Nanobody variants against ribosomal protein bS6

The target was the small ribosomal subunit protein bS6 from Mycoplasmatota.

Target sequence: MSKYEIMMIVDPKADVKVAFDLLSEVFGKGVQKAEKLENNRLAYKIKKSEFGQYVLANVETEGSNISEFTRRTNIIKEVLKITCYQLR

Starting nanobody, numbered sequentially rather than by an antibody scheme: QVQLQESGGGLVQAGGSLRLSCTTSGRGLYNAPMSWFRQAPGEEREFVGAIRWSDGRTDYADSVKGRFTISRDNAKNTFYLQMNSLKTEDTAVYYCAATYSDKIRSPSSYVYWGQGTQVTVSS

A model of the two together, with the target as the first chain:
């Protein structure tokens, strides 16, 4: 079990719920916190010029679940980008 | 896909009691606070109370504290709002909601909502 921080960018025209559904389906009890970032100024500071709905999640899980999560996001058109960082 | 479904609304006289239920479906909302909100006509959604799925801690709006109780049945994936000593100002559509955010009183932090159930308290 390791801790990860996941940032997801969801298509601005899509329902952000798709990101939360995917986190819940893959990580189950491993989801420690997840929230949509409401401030466009914060999104601007994090990433220049990218528009979208930003979801920040903290999960505690096995690396195989991270691989599965990445695979599923590549199939889901509404999820534009993810980044996953293992925390120390 | 996570879905929430409310039930138990209806018409009740002031001073009466009513119990609302919210059943979750899908993979489950582990560690997520579950909350009740209500909305009267022409008003914004108002926080009623919340229960943390993991440890059972509750939080209530001042307007309902002592009259309303939130509880859960983890085996049935259901949580409840017991409403006692109802007043006409409790008339509203009641919504259950879920979030993984610690901003439990803000409706904007919630992404999972039920369809709502009408509660009408007559004098």
């Amino acid at each position: 079990m390791s801790k990860y921080e996941i940032m997801m960018i969801v298509d601005p025209k899509a329902d952000v719920k798709v990101a939360f559904d995917l986190l819940s389906e893959v990580f189950g009890k491993g989801v420690q916190k997840a929230e949509k970032l409401e401030n466009n100024r914060l999104a601007y500071k994090i990433k220049k010029s990218e528009f979208g709905q930003y979801v920040l999640a903290n999960v505690e899980t096995e690396g195989s679940n991270i691989s599965e999560f990445t695979r599923r996001t590549n199939i889901i058109k509404e999820v534009l980008k993810i980044t996953c960082y293992q925390l120390r | 896909q996570v879905q929430l479904q409310e039930s138990g609304g209806g018409l009740v006289q002031a001073g009466g009691s009513l119990r609302l239920s919210c059943t979750t479906s899908g993979r489950g909302l582990y560690n997520a606070p579950m909350s009740w909100f209500r909305q009267a006509p022409g008003e914004e959604r108002e926080f009623v109370g919340a229960i943390r799925w993991s440890d059972g801690r509750t939080d209530y709006a001042d307007s309902v504290k002592g009259r309303f109780t939130i509880s859960r049945d983890n085996a049935k994936n259901t949580f409840y709002l017991q409403m006692n000593s109802l007043k006409t100002e409790d008339t509203a559509v009641y919504y259950c909601a879920a979030t993984y955010s610690d901003k439990i009183r803000s409706p904007s932090s919630y992404v999972y909502w039920g369809q709502g159930t009408q509660v009408t308290v007559s004098s």

Every structure and binding outcome described here came from computation, and none was measured experimentally.

The first variant made Leu29Tyr/Asp102Ser/Ser108Glu in the nanobody. Asp102, in CDR3, had formed a salt bridge with target Lys33 while lying near the like-charged target Glu35; Leu29 in CDR1 and Ser108 in CDR3 had no lasting contacts. After these substitutions, the predicted affinity was lower, and the starting design remained the current lead. The variant could not be placed reliably on the target. Losing the salt bridge may have outweighed any relief from repulsion, though that substitution was not tested alone.

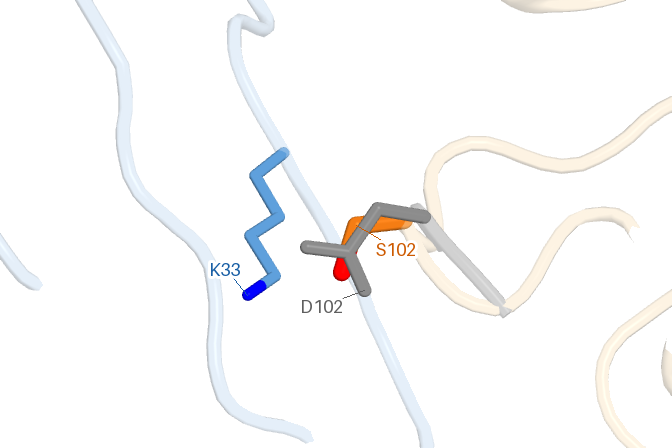
Asp102Ser beside target Lys33, with the old side chain in gray, the new one in orange and the target in blue. Here and below, any dashes link polar atoms that lie close in one sampled model; a bond that most other predictions lack is treated as absent in the text.

Tyr100Trp changed a CDR3 residue that had hydrogen-bonded to target Ser24 and rested against target Val31, Lys33 and Ala34. The modelled interface was plausibly more stable afterward, and this variant became the current lead. Trp100 kept that packing and a backbone hydrogen bond with Ala34, traded the Ser24 bond for packing, and reached target Phe20. The larger indole probably filled the space between the target's helix and strand more completely.

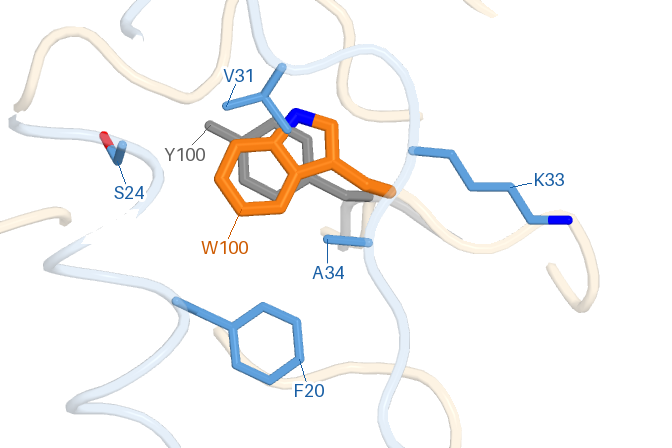
Tyr100Trp among target Phe20, Ser24, Val31, Lys33 and Ala34.

Trp100Val put a small, branched side chain in place of the ring that touched those five target residues. With it, the predicted affinity fell sharply, and Trp100 was kept. No dependable bound structure emerged. Valine is hydrophobic but was presumably too short to span helix and strand.

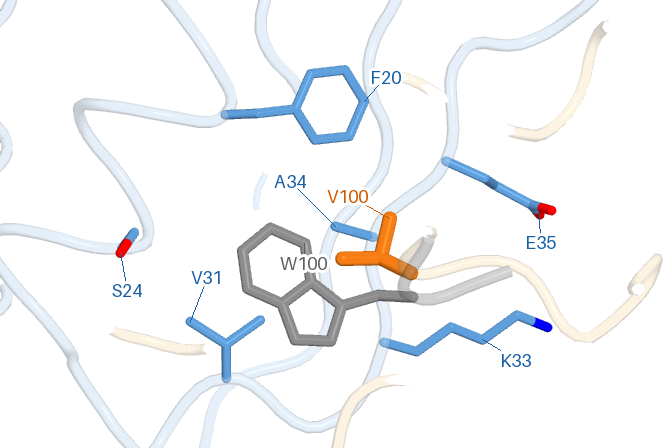
Trp100Val laid onto the earlier pose, with target Phe20, Ser24, Val31, Lys33, Ala34 and Glu35.

Asn31Phe/Lys103Thr/Val111Thr came next. Asn31, in CDR1, had hydrogen-bonded to the backbone of target Lys29 and Val31. In CDR3, Lys103 had grazed target Glu35, and Val111 had lain against target Lys17 and Phe20. After the three substitutions, the computed affinity was much lower than the current lead's. The binding arrangement was uncertain. Phenylalanine cannot make the amide's hydrogen bonds, and threonine adds polarity beside an aromatic ring, so either could have contributed.

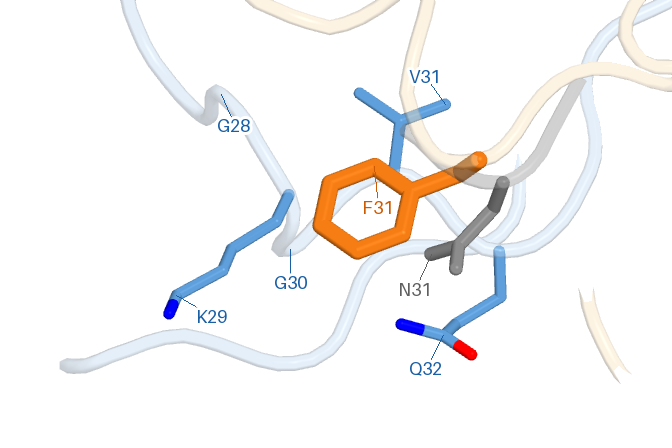
Asn31Phe superimposed on the earlier pose, beside target residues Gly28 through Gln32.

Pro33Ala/Lys103Gly/Val111Phe revisited the same two CDR3 residues, one near target Glu35 and one on target Lys17 and Phe20, and changed a CDR1 proline with no persistent contact. The predicted interface was plausibly far more stable, and all three substitutions entered the current lead. Phe111 packed against target Val16, Phe20 and Lys36, while Ala33 and Gly103 made no regular contacts. Elsewhere, binder Tyr112 gained packing against target Asp21, and binder Ser101 lost its hydrogen bond to target Glu35. The new ring's reach from helix to strand was a likely contributor, although the other two substitutions may have helped by altering loop shape.

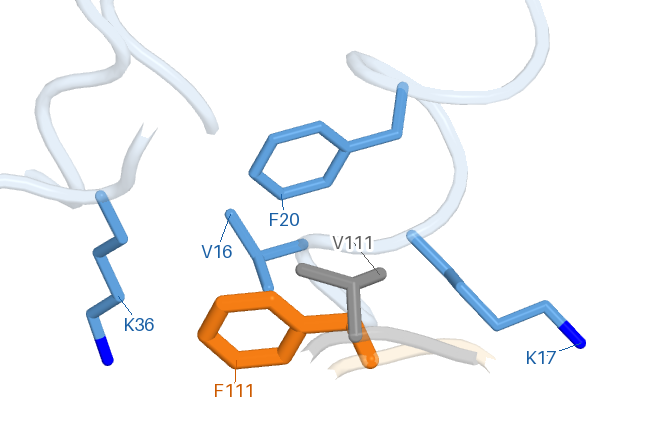
Val111Phe with target Val16, Lys17, Phe20 and Lys36.

Trp100Tyr restored the original residue where tryptophan had been contacting target Phe20, Ser24, Val31, Lys33 and Ala34. With this reversal, the expected affinity fell far below that of the current lead. Tyr100 hydrogen-bonded to Ser24 and the Ala34 backbone but no longer packed against Phe20. This suggested that broad ring contact was worth more here than a polar bond to the serine.

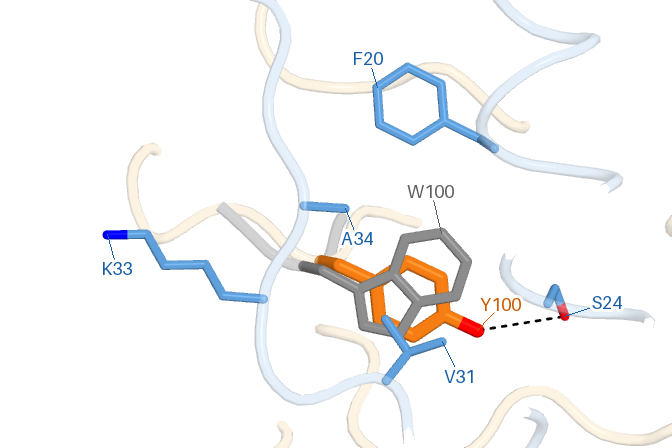
Trp100Tyr among target Phe20, Ser24, Val31, Lys33 and Ala34.

Phe111Ala removed the ring that lay against target Val16, Phe20 and Lys36. Afterward, the predicted affinity was much lower, so Phe111 stayed. Ala111 retained only the Phe20 contact. This single substitution showed that the ring mattered in the model, probably because it buried nonpolar surface that a smaller side chain could not cover.

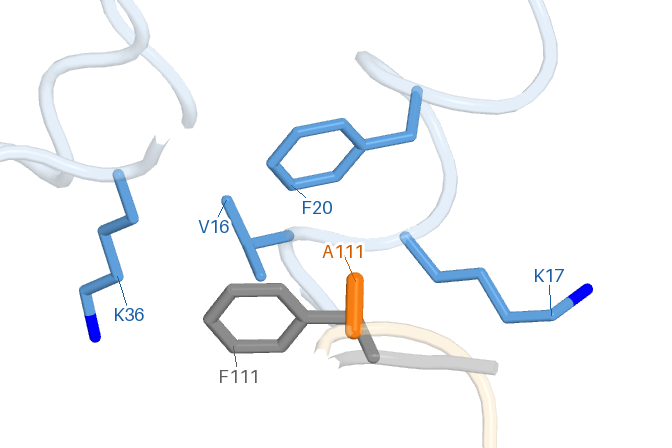
Phe111Ala with target Val16, Lys17, Phe20 and Lys36.

Gly28Ser/Asn31Asp/Tyr112His altered three hydrogen-bonding residues. The backbone of binder Gly28, in CDR1, had bonded to target Ser24, and Asn31 to the backbone of target Lys29 and Val31. Tyr112, in CDR3, had packed against target Lys17, Phe20 and Asp21, bonding to the backbone of the last two and to the Asp21 side chain. The computed interface was plausibly much less stable, and the current lead was unchanged. With no trustworthy placement, the cause stayed open. Histidine may have been too short to replace tyrosine, and aspartate lacks asparagine's side-chain hydrogen-bond donor.

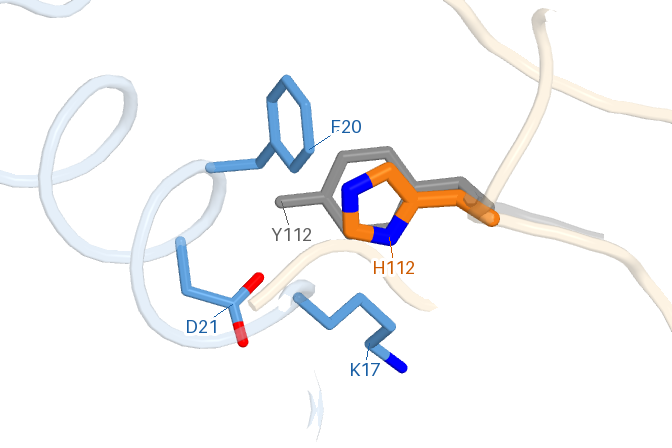
Tyr112His laid onto the earlier pose, with target Lys17, Phe20 and Asp21.

Arg27Asn/Tyr30Asp lay entirely in CDR1. Arg27 had brushed target Ser24 and Glu25, and Tyr30 had leaned on target Lys29. With this pair, the predicted affinity rose, and the variant became the current lead. Asn27 lightly touched target Ser24 and Gly28, and Asp30 still packed against Lys29. A negative charge plausibly suited the neighboring lysine, but no salt bridge appeared, and the contacts alone did not explain the gain or assign it to either substitution.

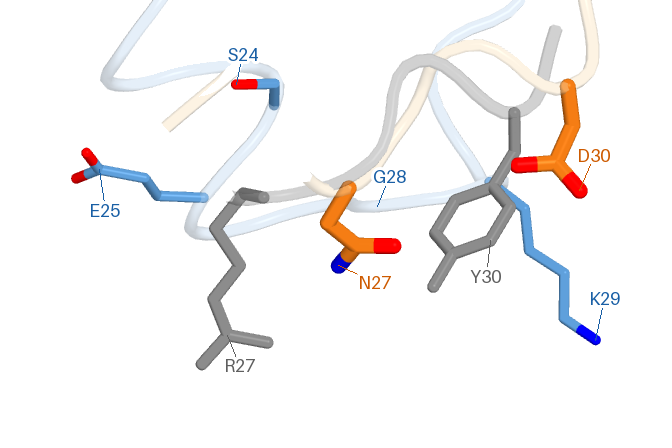
Arg27Asn/Tyr30Asp with target Ser24, Glu25, Gly28 and Lys29.

Asp30Tyr/Trp100Tyr/Ser109Ala replaced the aspartate on target Lys29, the tryptophan spanning target Phe20 to Ala34, and a CDR3 serine without a stable contact. After this, the modelled affinity was far lower, and the variant was dropped. Its position on the target was unresolved. Trp100Tyr had already been costly alone and could account for much of the loss.

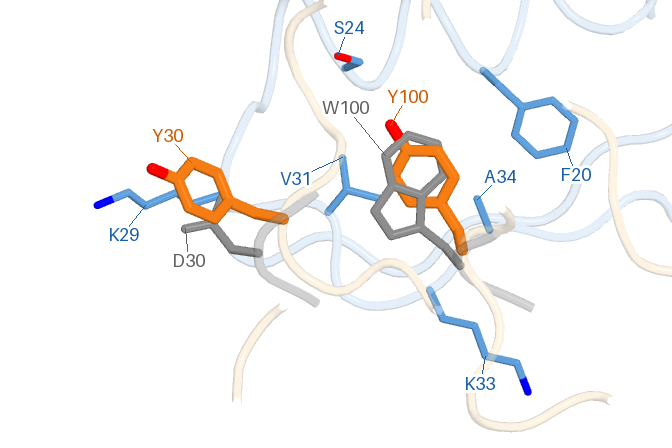
Trp100Tyr and Asp30Tyr with target Phe20, Ser24, Lys29, Val31, Lys33 and Ala34.

Asn31Glu lengthened and charged a side chain that had bonded to the backbone of target Lys29 and Val31 and, in the current lead, also touched target Gln32. The predicted interface was plausibly far less stable, and Asn31 was retained. Glu31 kept the Gln32 contact but lost both hydrogen bonds. This target loop probably needed a short partner able to donate to backbone carbonyls, which a carboxylate cannot do.

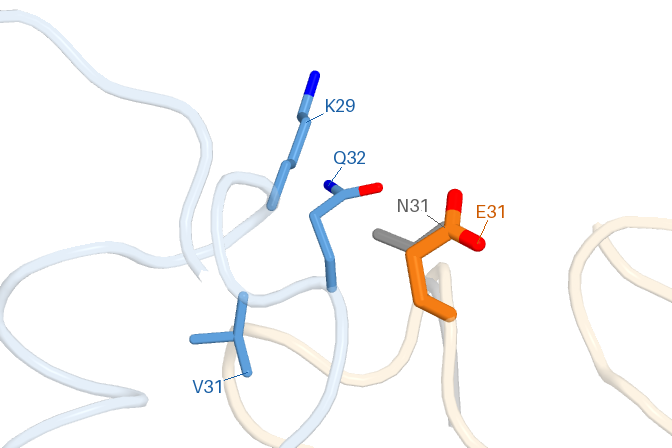
Asn31Glu beside target Lys29, Val31 and Gln32.

Gly28Leu/Trp100Tyr/Phe111Val followed. Binder Gly28 had skimmed target Gly28 and Lys29, while Trp100 and Phe111 had shared target Phe20 and reached the strand at Ala34 and Lys36, respectively. With these substitutions, the computed affinity fell steeply, leaving the current lead in place. No convincing complex was obtained. Shrinking both aromatic residues probably uncovered Phe20, and any separate effect of the leucine could not be distinguished.

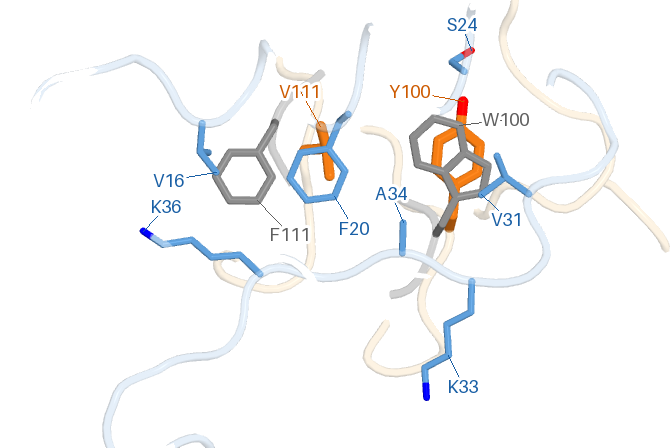
Trp100Tyr and Phe111Val with target Val16, Phe20, Ser24, Val31, Lys33, Ala34 and Lys36.

Asn27Arg/Trp100Tyr/Ser108Asp changed the tryptophan between the target's helix and strand along with two peripheral residues. Asn27 had been in slight contact with target Ser24 and Gly28, and Ser108 with target Glu38. Afterward, the expected affinity was much lower, and none of the three was kept. The model gave no reliable contacts. Loss of the indole was again the simplest explanation, perhaps compounded by an acid near Glu38.

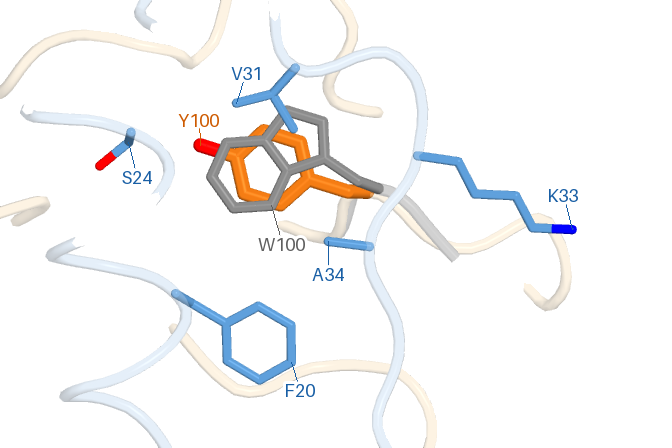
Trp100Tyr with target Phe20, Ser24, Val31, Lys33 and Ala34.

Asn31Tyr placed an aromatic ring where the amide had met target Gln32 and the backbone of target Lys29 and Val31. The modelled interface was plausibly much less stable than the current lead's. No clear binding mode was found. Tyrosine can donate a hydrogen bond, but its hydroxyl sits much farther out, so size and geometry probably mattered as well as donor chemistry.

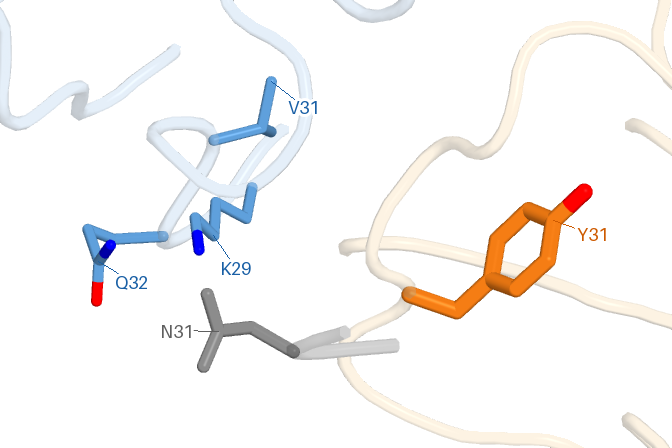
Asn31Tyr overlaid on the earlier pose, beside target Lys29, Val31 and Gln32.

Asp30Leu exchanged the acid resting on target Lys29 for a nonpolar side chain of similar shape. With it, the predicted affinity fell markedly, and Asp30 stayed. Leu30 still touched Lys29, but binder Asn31 lost its packing against target Gln32. Aspartate may have supplied electrostatic attraction or helped position its neighbor in ways that leucine, and the earlier tyrosine, did not.

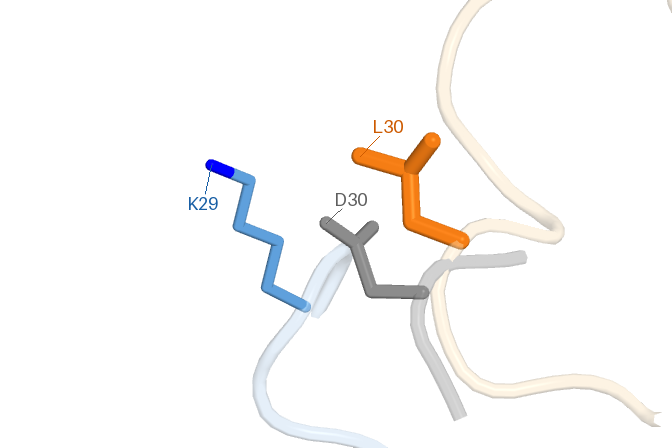
Asp30Leu beside target Lys29.

Trp100Tyr/Phe111Val returned both positions to their starting residues. Trp100 had covered target Phe20, Ser24, Val31, Lys33 and Ala34, and Phe111 had covered target Val16, Phe20 and Lys36. After the double reversal, the computed affinity was far lower, and the current lead stood. The variant had no well-defined placement. The other accumulated substitutions apparently could not compensate for reduced packing around Phe20.

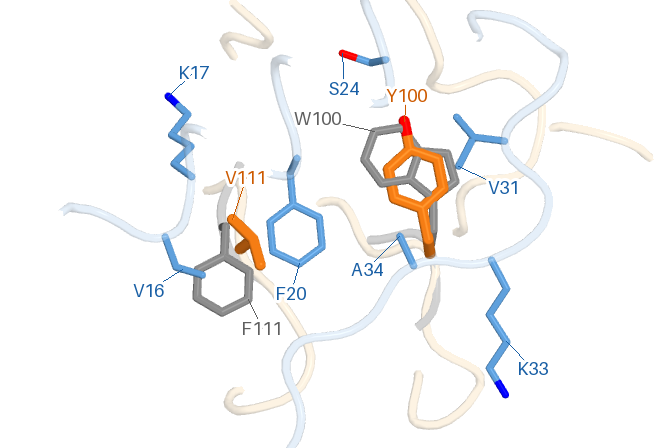
Trp100Tyr/Phe111Val with target Val16, Lys17, Phe20, Ser24, Val31, Lys33 and Ala34.

Gly28Leu/Met34Ile/Asp102Asn changed the binder glycine that grazed target Gly28 and Lys29, a CDR1 methionine with no sustained contact, and the aspartate paired with target Lys33. The predicted interface was plausibly far less stable, and the variant was set aside. Its bound geometry could not be established. Asparagine cannot form the salt bridge, but added bulk at position 28 or altered internal packing at position 34 might also have disturbed CDR1.

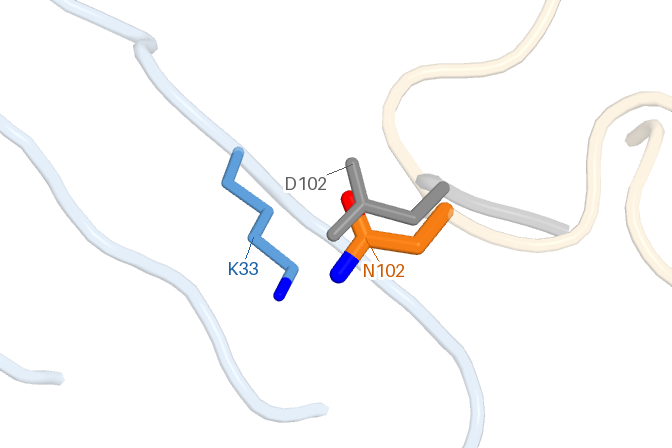
Asp102Asn laid onto the earlier pose, beside target Lys33.

The best design overall carried Arg27Asn/Tyr30Asp/Pro33Ala/Tyr100Trp/Lys103Gly/Val111Phe. It was predicted to bind far better than the starting nanobody, and its interface was modelled with confidence.

Final sequence: QVQLQESGGGLVQAGGSLRLSCTTSGNGLDNAAMSWFRQAPGEEREFVGAIRWSDGRTDYADSVKGRFTISRDNAKNTFYLQMNSLKTEDTAVYYCAATWSDGIRSPSSYFYWGQGTQVTVSS

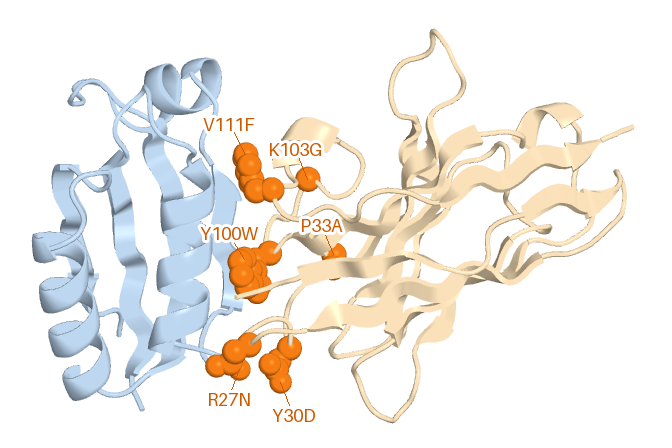
The whole final complex, with the target in pale blue, the binder in pale orange and the side chains that differ from the start as orange spheres.

Against this target, the predictions favored large aromatic side chains in CDR3 gathered around target Phe20. Tryptophan at binder position 100 and phenylalanine at 111 each bridged helix and strand, and single substitutions supported both. Binder Tyr112 added packing against target Lys17 and Phe20 and hydrogen bonds to target Asp21. Along the strand, the backbones of binder Trp100 and Ser101 bonded to target Ala34, and binder Asp102 paired with target Lys33. Tyr112 and Asp102 appeared worth keeping, though each was changed only alongside other residues.

In CDR1, the predictions favored short polar side chains: asparagine at 31 to bond to the backbone of target Lys29 and Val31, and aspartate at 30 beside Lys29. They argued against smaller residues at 100 or 111, glutamate or an aromatic ring at 31, and leucine at 30. More tentatively, they also argued against replacing binder Gly28 or removing the negative charge at 102.